Client: The target is a UbiX family flavin prenyltransferase from Actinomycetes.

Target sequence: MSGAVTSGSYPSDAVIILPCAAGVLGRIAHGQTESLIERAADVMLKQRRQLVLCLREAPLNLIHLRNMVAVTEAGATVYPMIPTYYNVPETLAQLRDEFVERVLQFLGLPSTDRYQWDGSETTARRERTGER

Starting minibinder: GVVRFRLPSFRVELVRPGKSSDEVIRFFRDAARRIERFNRRARESDDDDDDDFEALFDLLRLLLEIVEEAFERFGGDDEDITFVISIRRPPQ

This is the structural model for those sequences.
């Protein structure tokens, strides 16, 4: 009986690649499995399990766009690392927390209430004195 | 190199790109120490399963901070630090 590692035992219900550079996106889109990153992605795609690629790239060219189509057709989600402003964020920490919250919500995981609806001055008591 | 961290509900693998300068390697090692300290604190909690998801939130926040630091120092190309975060729900 092989060990869990060699048995291909299921490692994950979901995988997040963070950040996903354009080169990583392209290698995944073309089925390359030479590195651990691309191998993890390939396993999730072939097992039809959730794969989230947090793309960080700007500007985008046509090759990047075609690669995003390819991974989406294969069953991955391209989740761009684009800030949102609808909660009127006042700090970089708030922008980070909002992105994390949305990725967790996308995955169907419990969200924290730390930054839900966080456009208020109440957030400032946490951040104002201790930027470290 | 691969550094692995494990919590009951999820695991994180920090993956360094292949060919890397000494500065990138030192950054990777510093990042790994920060994540290991986080993991020790999360494991010392005797709280219930909800703490695992709060720990995941805090971990992703830390990982984003590290990604931003890498981008500022190295320009954000393919040679940066990449995280593979594997989530495994506990049995119901």
């Amino acid at each position: 009986m092989s060990g869990a590692v060699t048995s291909g035992s299921y490692p994950s219900d979901a995988v997040i690649i963070l950040p996903c550079a354009a080169g990583v996106l392209g290698r995944i889109a073309h089925g390359q499995t030479e590195s651990l990153i691309e191998r993890a992605a390939d396993v999730m795609l072939k097992q039809r399990r959730q794969l989230v690629l947090c793309l960080r790239e700007a500007p985008l060219n046509l090759i990047h766009l075609r690669n995003m189509v390819a991974v989406t057709e294969a069953g991955a989600t391209v989740y761009p690392m684009i800030p949102t402003y609808y909660n009127v964020p006042e700090t970089l920490a708030q922008l980070r927390d909002e992105f994390v919250e949305r990725v967790l919500q996308f995955l169907g995981l419990p969200s924290t209430d730390r930054y839900q609806w966080d456009g208020s001055e109440t957030t400032a008591r946490r951040e104002r004195t201790g930027e470290r | 190199g691969v550094v692995r961290f494990r919590l009951p509900s999820f695991r994180v693998e920090l993956v360094r790109p292949g060919k890397s300068s000494d500065e990138v390697i030192r950054f990777f090692r510093d990042a790994a120490r920060r994540i290991e300290r986080f993991n020790r604190r999360a494991r010392e909690s005797d709280d219930d399963d909800d703490d695992d998801f709060e720990a995941l939130f805090d971990l992703l926040r830390l990982l984003l901070e590290i990604v931003e630091e890498a981008f500022e120092r190295f320009g954000g190309d393919d040679e940066d630090i990449t995280f593979v975060i594997s989530i495994r729900r506990p049995p119901q």

Consultant: The structures and outcomes discussed here come from a structural model, so they are plausible predictions that no measurement has verified.

Client: What do the binder mutations p.Phe83Asn and p.Val84Leu do?

Consultant: The calculation strongly disfavors this mutant. Both positions lie on the binder's third strand, which pairs with a target strand. Asn83 keeps the backbone hydrogen bond to target Leu18 but loses the phenyl ring's packing against it. Leu84 reaches target Val15 and Ile17 as well as Ile37, yet binder Ile85 comes away from target Ile16. Lost nonpolar packing may be the cost.

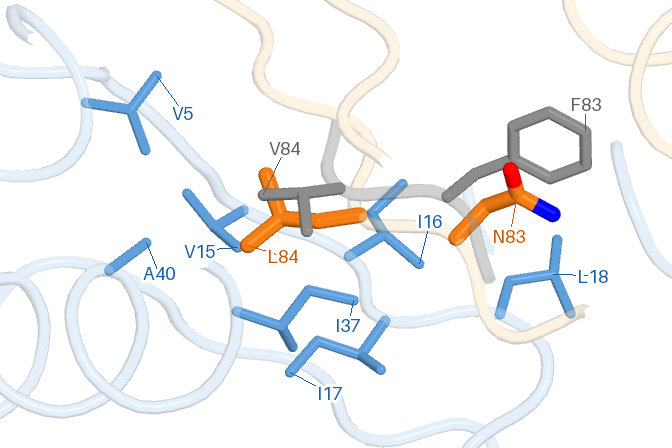
Mutations p.Phe83Asn and p.Val84Leu by target Leu18 and Ile37, with old side chains gray, new ones orange and target residues blue. The close-ups each come from a single predicted structure, whose polar contacts are dashed; some don't hold up in repeat predictions, and the text doesn't count them.

Client: How about p.Glu65Asp with p.Arg88Glu?

Consultant: That mutant is inferior by the score, so the starting design remains the current lead. On the binder's second helix, Asp65 preserves the salt bridge to target Arg96, while binder Glu68 switches from that arginine to target Arg56. Loop residue 88 only grazes target Asp13, but placing an acid near another acid could be unfavorable.

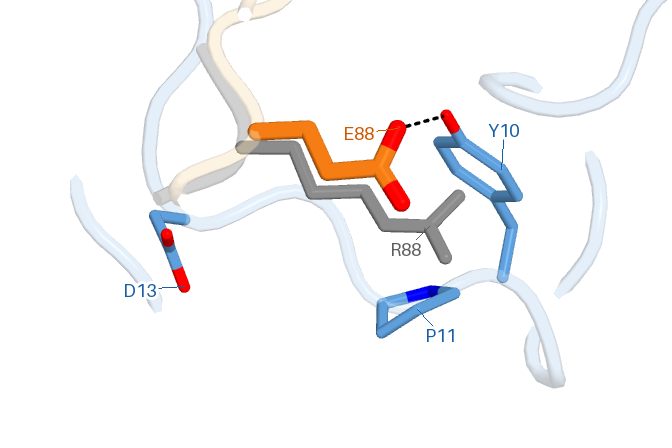
Mutation p.Arg88Glu with target Tyr10, Pro11 and Asp13.

Client: And p.Leu60Lys, p.Leu64Thr and p.Ser86Lys?

Consultant: They are predicted to weaken binding greatly. In the second helix, Leu60 rests on target Val100 and Leu104, and Leu64 on target Leu18, Arg96 and Phe99. The mutant gives up these contacts and shifts: Lys60 forms salt bridges with target Asp97 and Glu101, Thr64 meets Asp97, and Lys86 lies against target Val15. The new charge pairs apparently cannot replace hydrophobic burial.

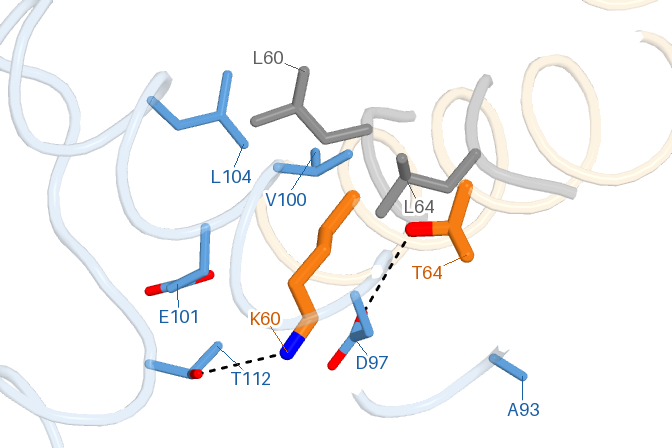
Mutations p.Leu60Lys and p.Leu64Thr near target Asp97, Val100 and Glu101, with the old binder overlaid on the new pose.

Client: What happens with p.Phe57Ala and p.Arg89Leu?

Consultant: This mutant is superior by the score and becomes the current lead, carrying both mutations forward. Alanine gives up most of the contact that helical Phe57 makes with the target, including Asp97, Glu101 and Tyr115. Loop residue Leu89 retains the backbone hydrogen bond to target Asp13 and adds packing against it and target Leu109. The gain could come from that nonpolar contact, from removing a bulky ring near acidic groups, or both.

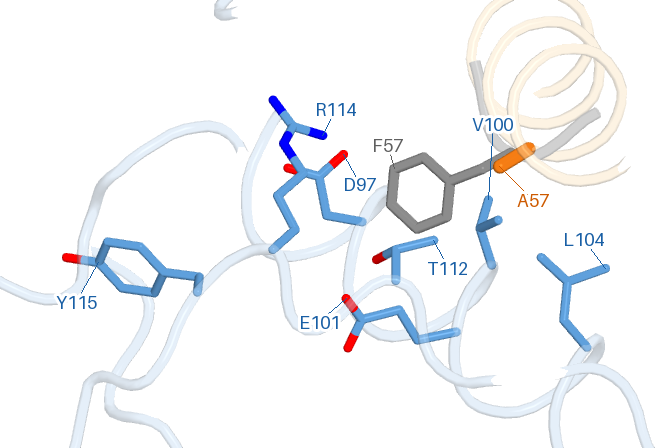
Mutation p.Phe57Ala with target Asp97, Val100, Glu101, Leu104 and Tyr115.

Client: Does p.Phe53Met with p.Glu79Asp change anything?

Consultant: The score is essentially level, and the current lead stays. Met53, in the second helix, covers target Leu109 and Pro110 as phenylalanine does, suggesting that a ring is optional there. Loop residue Asp79 gains a salt bridge to target Arg27 without evident net benefit.

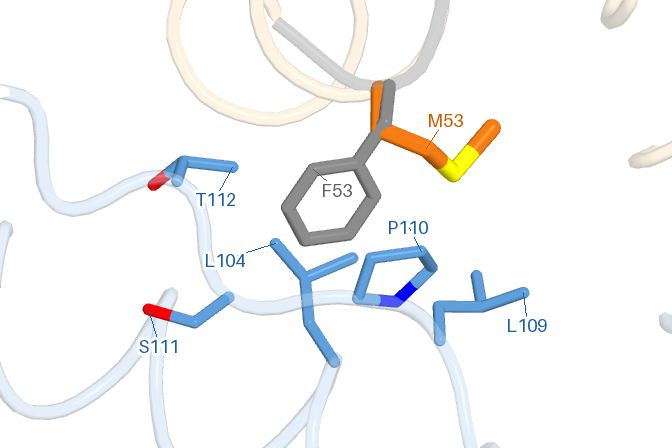
Mutation p.Phe53Met beside target Leu109 and Pro110.

Client: What about p.Ala57Met and p.Leu64Ile?

Consultant: The mutant is far inferior by the score. Met57 restores packing on target Val100, Glu101 and Leu104, while Ile64 keeps leucine's partners and adds target Met81. The contacts alone do not explain the drop. Renewed bulk at 57, or a beta-branched residue at 64 suiting the helix less well, might be responsible.

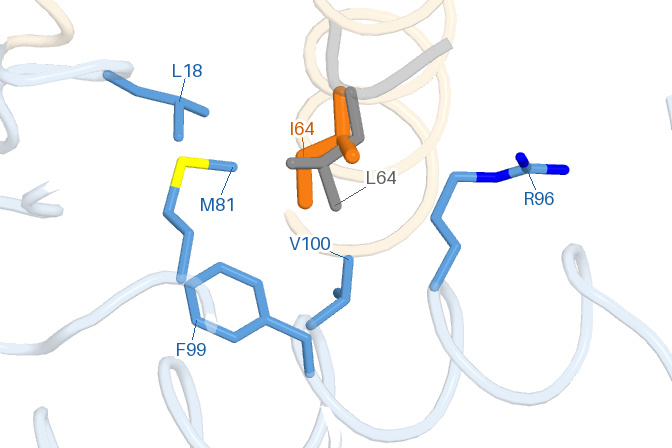
Mutation p.Leu64Ile among target Leu18, Met81, Arg96 and Phe99.

Client: How do p.Leu64Asn, p.Val84Ala and p.Ser86Asp fare?

Consultant: They are heavily disfavored by the calculation. Polar Asn64 keeps target Arg96 but loses Leu18 and Phe99. Ala84 is too short to pack properly on target Ile17 and Ile37, and Asp86 trades target Tyr10 for Val15 as the binder repositions. Stripping hydrophobic contact from both helix and strand probably accounts for the result.

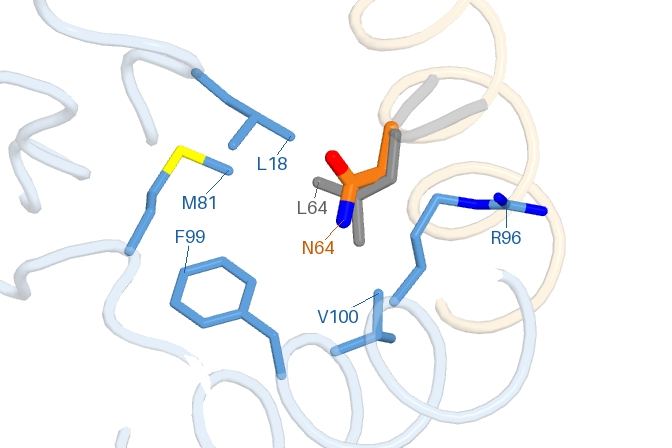
Mutation p.Leu64Asn with target Leu18, Arg96 and Phe99.

Client: And p.Ser9Gly, p.Glu54Leu and p.Leu63Ile?

Consultant: These are predicted to strengthen binding, and all three pass into the current lead. In the second helix, Leu54 settles on target Thr112 and Ile63 on target Leu18, where the old side chains only brush them. Loop residue Gly9 makes faint contact with target Tyr10, and binder Glu79 gains a salt bridge to target Arg27. Closer nonpolar packing is a plausible reason, though no single mutation can take the credit.

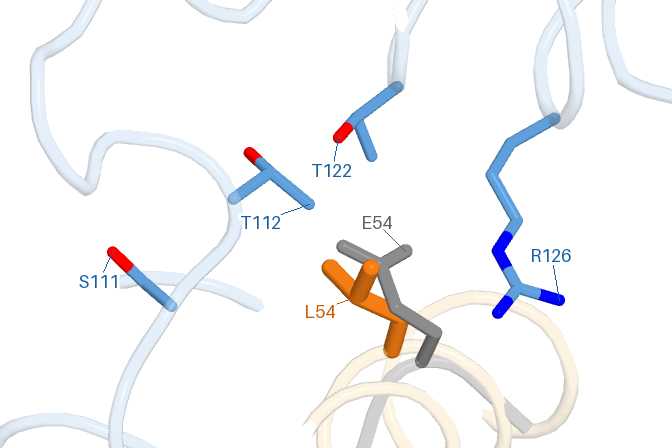
Mutation p.Glu54Leu with target Ser111, Thr112 and Arg126.

Client: What comes of p.Phe53Leu, p.Val67Asn and p.Ser86Pro?

Consultant: The calculation disfavors them by a wide margin. Leu53 keeps target Leu109 and Pro110 and adds Leu104 and Thr112. Asn67 still meets target Pro19, but brings a polar amide to a nonpolar ring, and Pro86 loses target Tyr10. Binder Leu60 and Phe71 also part from target Leu104 and Arg56, respectively, so the helix may be seated less well.

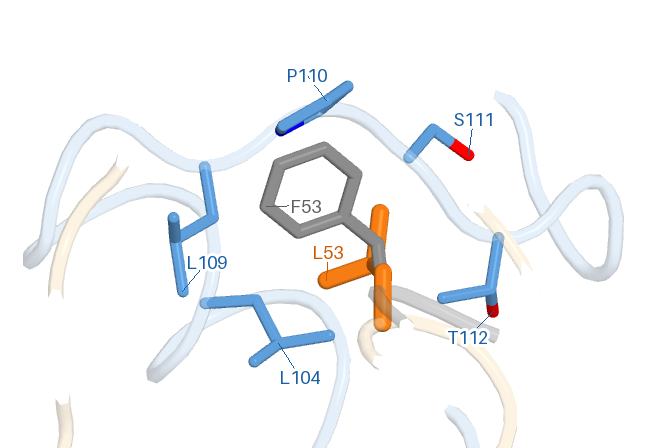
Mutation p.Phe53Leu with target Leu104, Leu109, Pro110 and Thr112.

Client: How about p.Ile63Phe, p.Leu64Gln and p.Glu65Trp?

Consultant: Predicted binding is much weaker. Phe63 and Gln64 both let go of target Leu18, and Gln64 also loses target Phe99. Trp65 reaches target Trp117 in a shifted pose but cannot form the salt bridge with target Arg96. These neighboring mutations seem to undo hydrophobic and charge complementarity together.

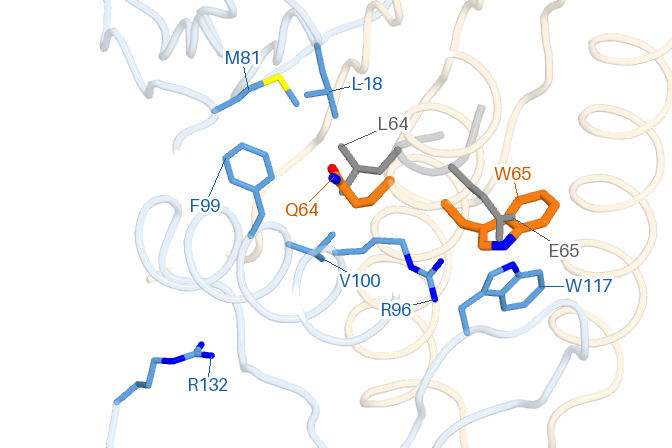
Mutations p.Leu64Gln and p.Glu65Trp with target Leu18, Arg96, Phe99 and Trp117.

Client: What do p.Gly9Glu, p.Ser45Pro and p.Asp51Ile do?

Consultant: This mutant is inferior to the current lead by the score. Glu9, like glycine, hardly reaches target Tyr10. Pro45 removes a loop hydrogen bond to target Arg125, and Ile51 removes the second helix's salt bridge to target Arg126. Binder Glu79 loses target Arg27 too, which suggests that these peripheral polar contacts help collectively.

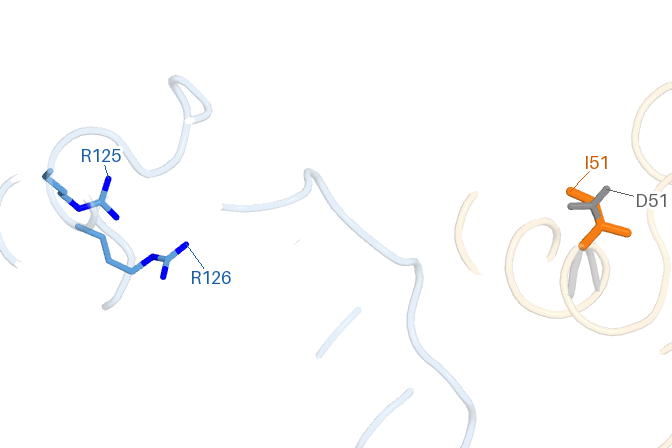
Mutation p.Asp51Ile with target Arg125 and Arg126.

Client: And p.Arg11Asp, p.Asp58Glu and p.Leu60Phe?

Consultant: The calculation has no real preference, so the current lead stands. Phe60 keeps target Val100 and exchanges Leu104 for Ile16, Leu18, Phe99 and Val103. Meanwhile, binder Ile85 loses its packing on target Ile16 and Leu18, and Asp11, on the second strand, loses target Tyr10. Position 58 stays clear of the target. The ring may simply take over packing that Ile85 otherwise supplies.

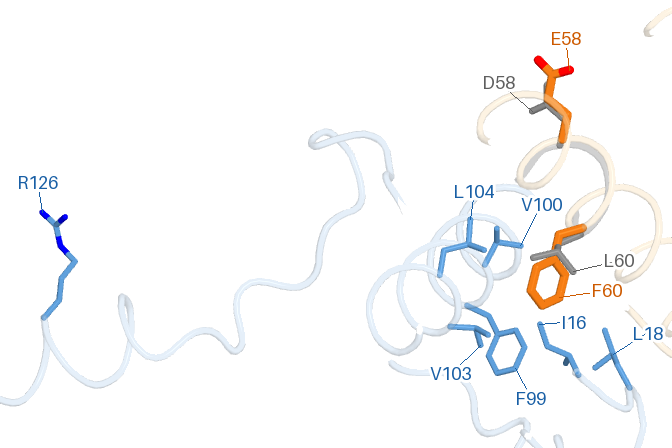
Mutations p.Leu60Phe and p.Asp58Glu with target Ile16, Leu18, Phe99, Val103 and Arg126.

Client: What about p.Ile85Val with p.Ser86Pro?

Consultant: The pair is predicted to weaken binding sharply. Val85 maintains the backbone hydrogen bond to target Ile16, but its shorter side chain no longer packs on Ile16 or target Leu18. Pro86 touches target Val5 and Tyr10 in an altered pose. Either the lost packing or proline's constraint on the strand could be responsible.

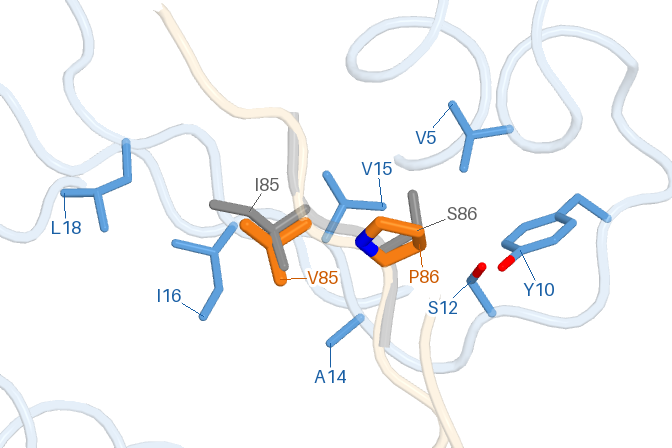
Mutations p.Ile85Val and p.Ser86Pro with target Val5, Tyr10, Ile16 and Leu18.

Client: And p.Ser86Pro with p.Leu59Val?

Consultant: Predicted binding is about unchanged, and neither mutation is kept. Helical position 59 has no lasting target contact with either side chain. Pro86 leaves target Tyr10 and only skims Ser12, Ala14 and Val15 as the pose moves. Proline is therefore tolerable here, which points toward p.Ile85Val, alone or combined with it, in the previous mutant.

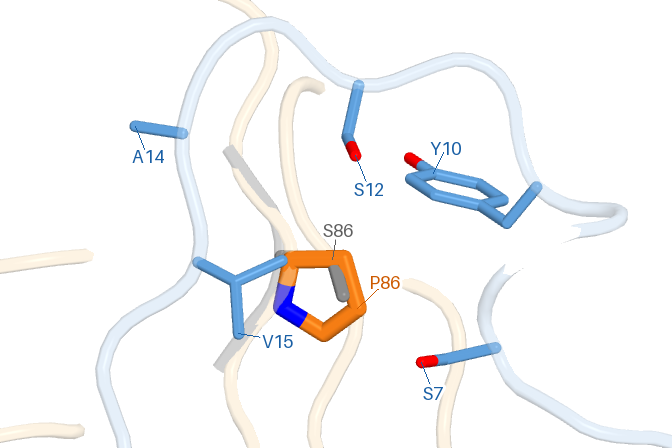
Mutation p.Ser86Pro with target Tyr10, Ser12, Ala14 and Val15.

Client: How do p.Arg6Ala, p.Leu56Met and p.Phe83Val compare?

Consultant: They roughly tie with the current lead, which stays. Ala6, on the first strand, drops a marginal contact with target Tyr10, and helical Met56 adds target Leu109 to Leu104. Val83 preserves the backbone hydrogen bond to target Leu18. In the current lead, Phe83 already lacks steady side-chain packing there, so a smaller nonpolar residue that suits strands may suffice.

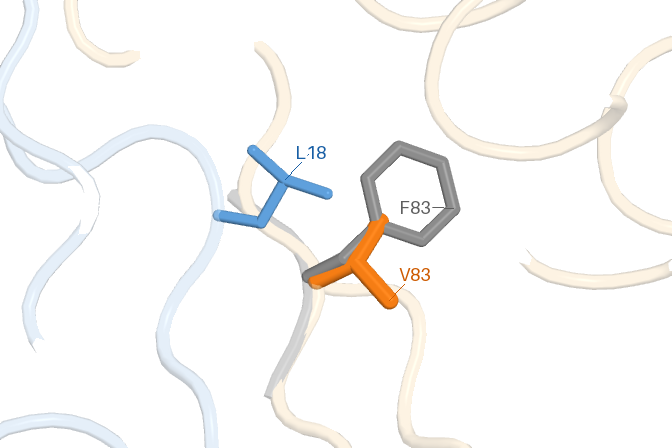
Mutation p.Phe83Val beside target Leu18.

Client: What about p.Gly1Asn and p.Glu13Thr?

Consultant: The mutant is neither favored nor disfavored, and is not carried forward. The binder's first residue remains away from the target. Thr13, on the second strand, leans on target Leu36 as glutamate does, so this contact appears not to need a charge.

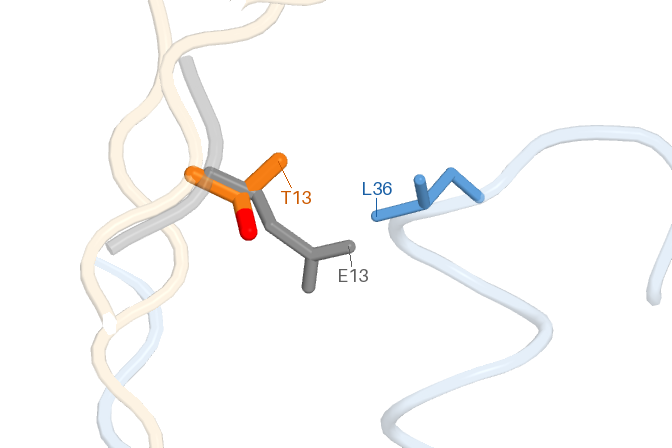
Mutation p.Glu13Thr beside target Leu36.

Client: And p.Glu13Phe with p.Ile85Glu?

Consultant: That mutant is far inferior by the score. The model cannot place it reliably, so its new contacts are unknown. Phe13 adds bulk at the position facing target Leu36, while Glu85 puts a charge where isoleucine packs on target Ile16 and Leu18. Burying that carboxylate would probably be costly.

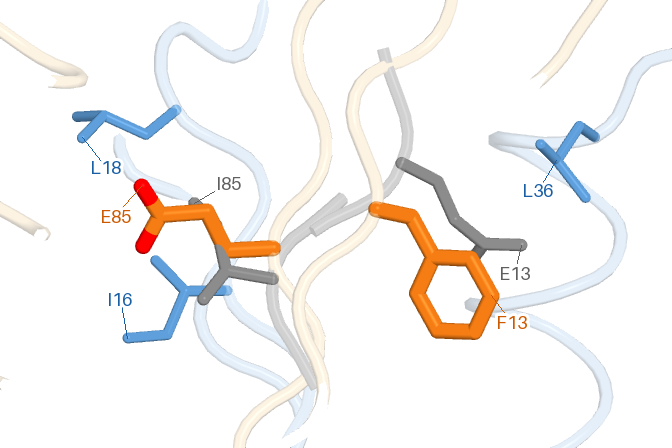
Mutations p.Ile85Glu and p.Glu13Phe with target Ile16, Leu18 and Leu36.

Client: What happens with p.Arg11His, p.Glu79Gly and p.Ile85Tyr?

Consultant: A large weakening of binding is predicted, with no dependable pose to inspect. The mutations replace Arg11, which lies on target Tyr10, and Glu79, which touches target Ala21 and pairs with Arg27. Tyrosine may also be too large for the space Ile85 fills beside target Ile16 and Leu18, although the effects cannot be separated.

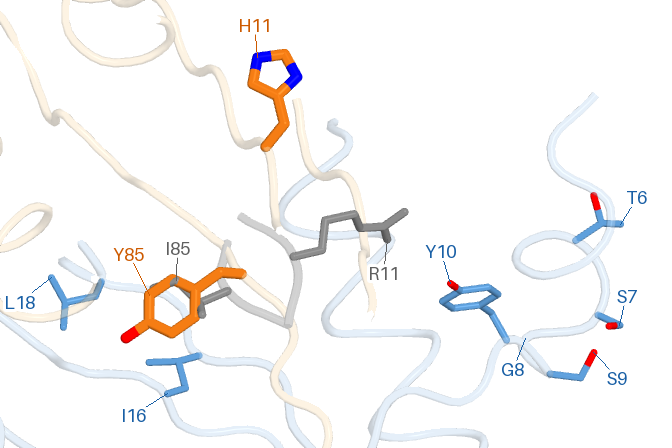
Mutations p.Ile85Tyr and p.Arg11His with target Tyr10, Ile16 and Leu18.

Client: How about p.Arg6Phe, p.Asp58Val and p.Glu65Asp?

Consultant: The score hardly moves, and the current lead holds. Phe6 makes no stable target contact. Val58 gains target Trp117 and Thr122, perhaps offset by binder Leu60 and Ile85 losing target Leu104 and Leu18, respectively. Asp65 keeps the salt bridge to target Arg96. Its tolerance here hints that p.Arg88Glu contributes to the earlier drop, though the backgrounds differ.

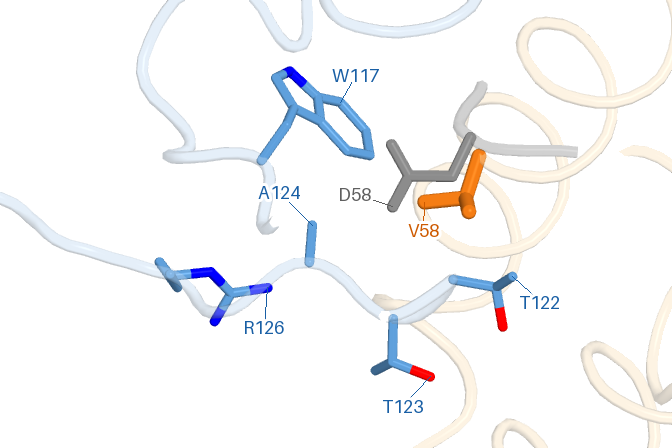
Mutation p.Asp58Val with target Trp117 and Thr122.

Client: Which design is best overall?

Consultant: The current lead, which is far superior to the start by the score and has a confidently predicted interface. It carries p.Ser9Gly, p.Glu54Leu, p.Phe57Ala, p.Leu63Ile and p.Arg89Leu.

Final sequence: GVVRFRLPGFRVELVRPGKSSDEVIRFFRDAARRIERFNRRARESDDDDDDDFLALADLLRLILEIVEEAFERFGGDDEDITFVISIRLPPQ

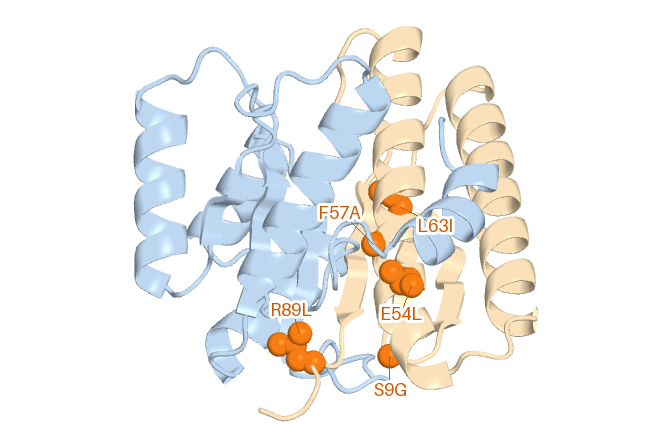
The whole final complex, with the target pale blue, the binder pale orange and side chains that differ from the start as orange spheres.

Client: What does this target want from a binder?

Consultant: The predictions favor a strand and a helix sharing the hydrophobic surface around target Leu18. Binder residues 83, 85 and 87 pair through their backbones with target Leu18, Ile16, Ala14 and Asp13. Isoleucine is preferred at 85, with nonpolar neighbors at 83 and 84. On the helix, they favor Leu64 against target Leu18 and Phe99, leucine or phenylalanine at 60 against target Val100, and nonpolar residues at 53, 56 and 67. Leu54, Ala57, Ile63 and Leu89 are favored in combination.

Around the edge, the preferred design sets binder acids at 51, 65 and 79 against target Arg126, Arg96 and Arg27, and binder Arg61 against target Asp97. The predictions argue against polar residues in the hydrophobic center, and against even conservative replacement of binder Leu64 or Ile85. Every mutant altering either is strongly disfavored, although each carries other mutations too.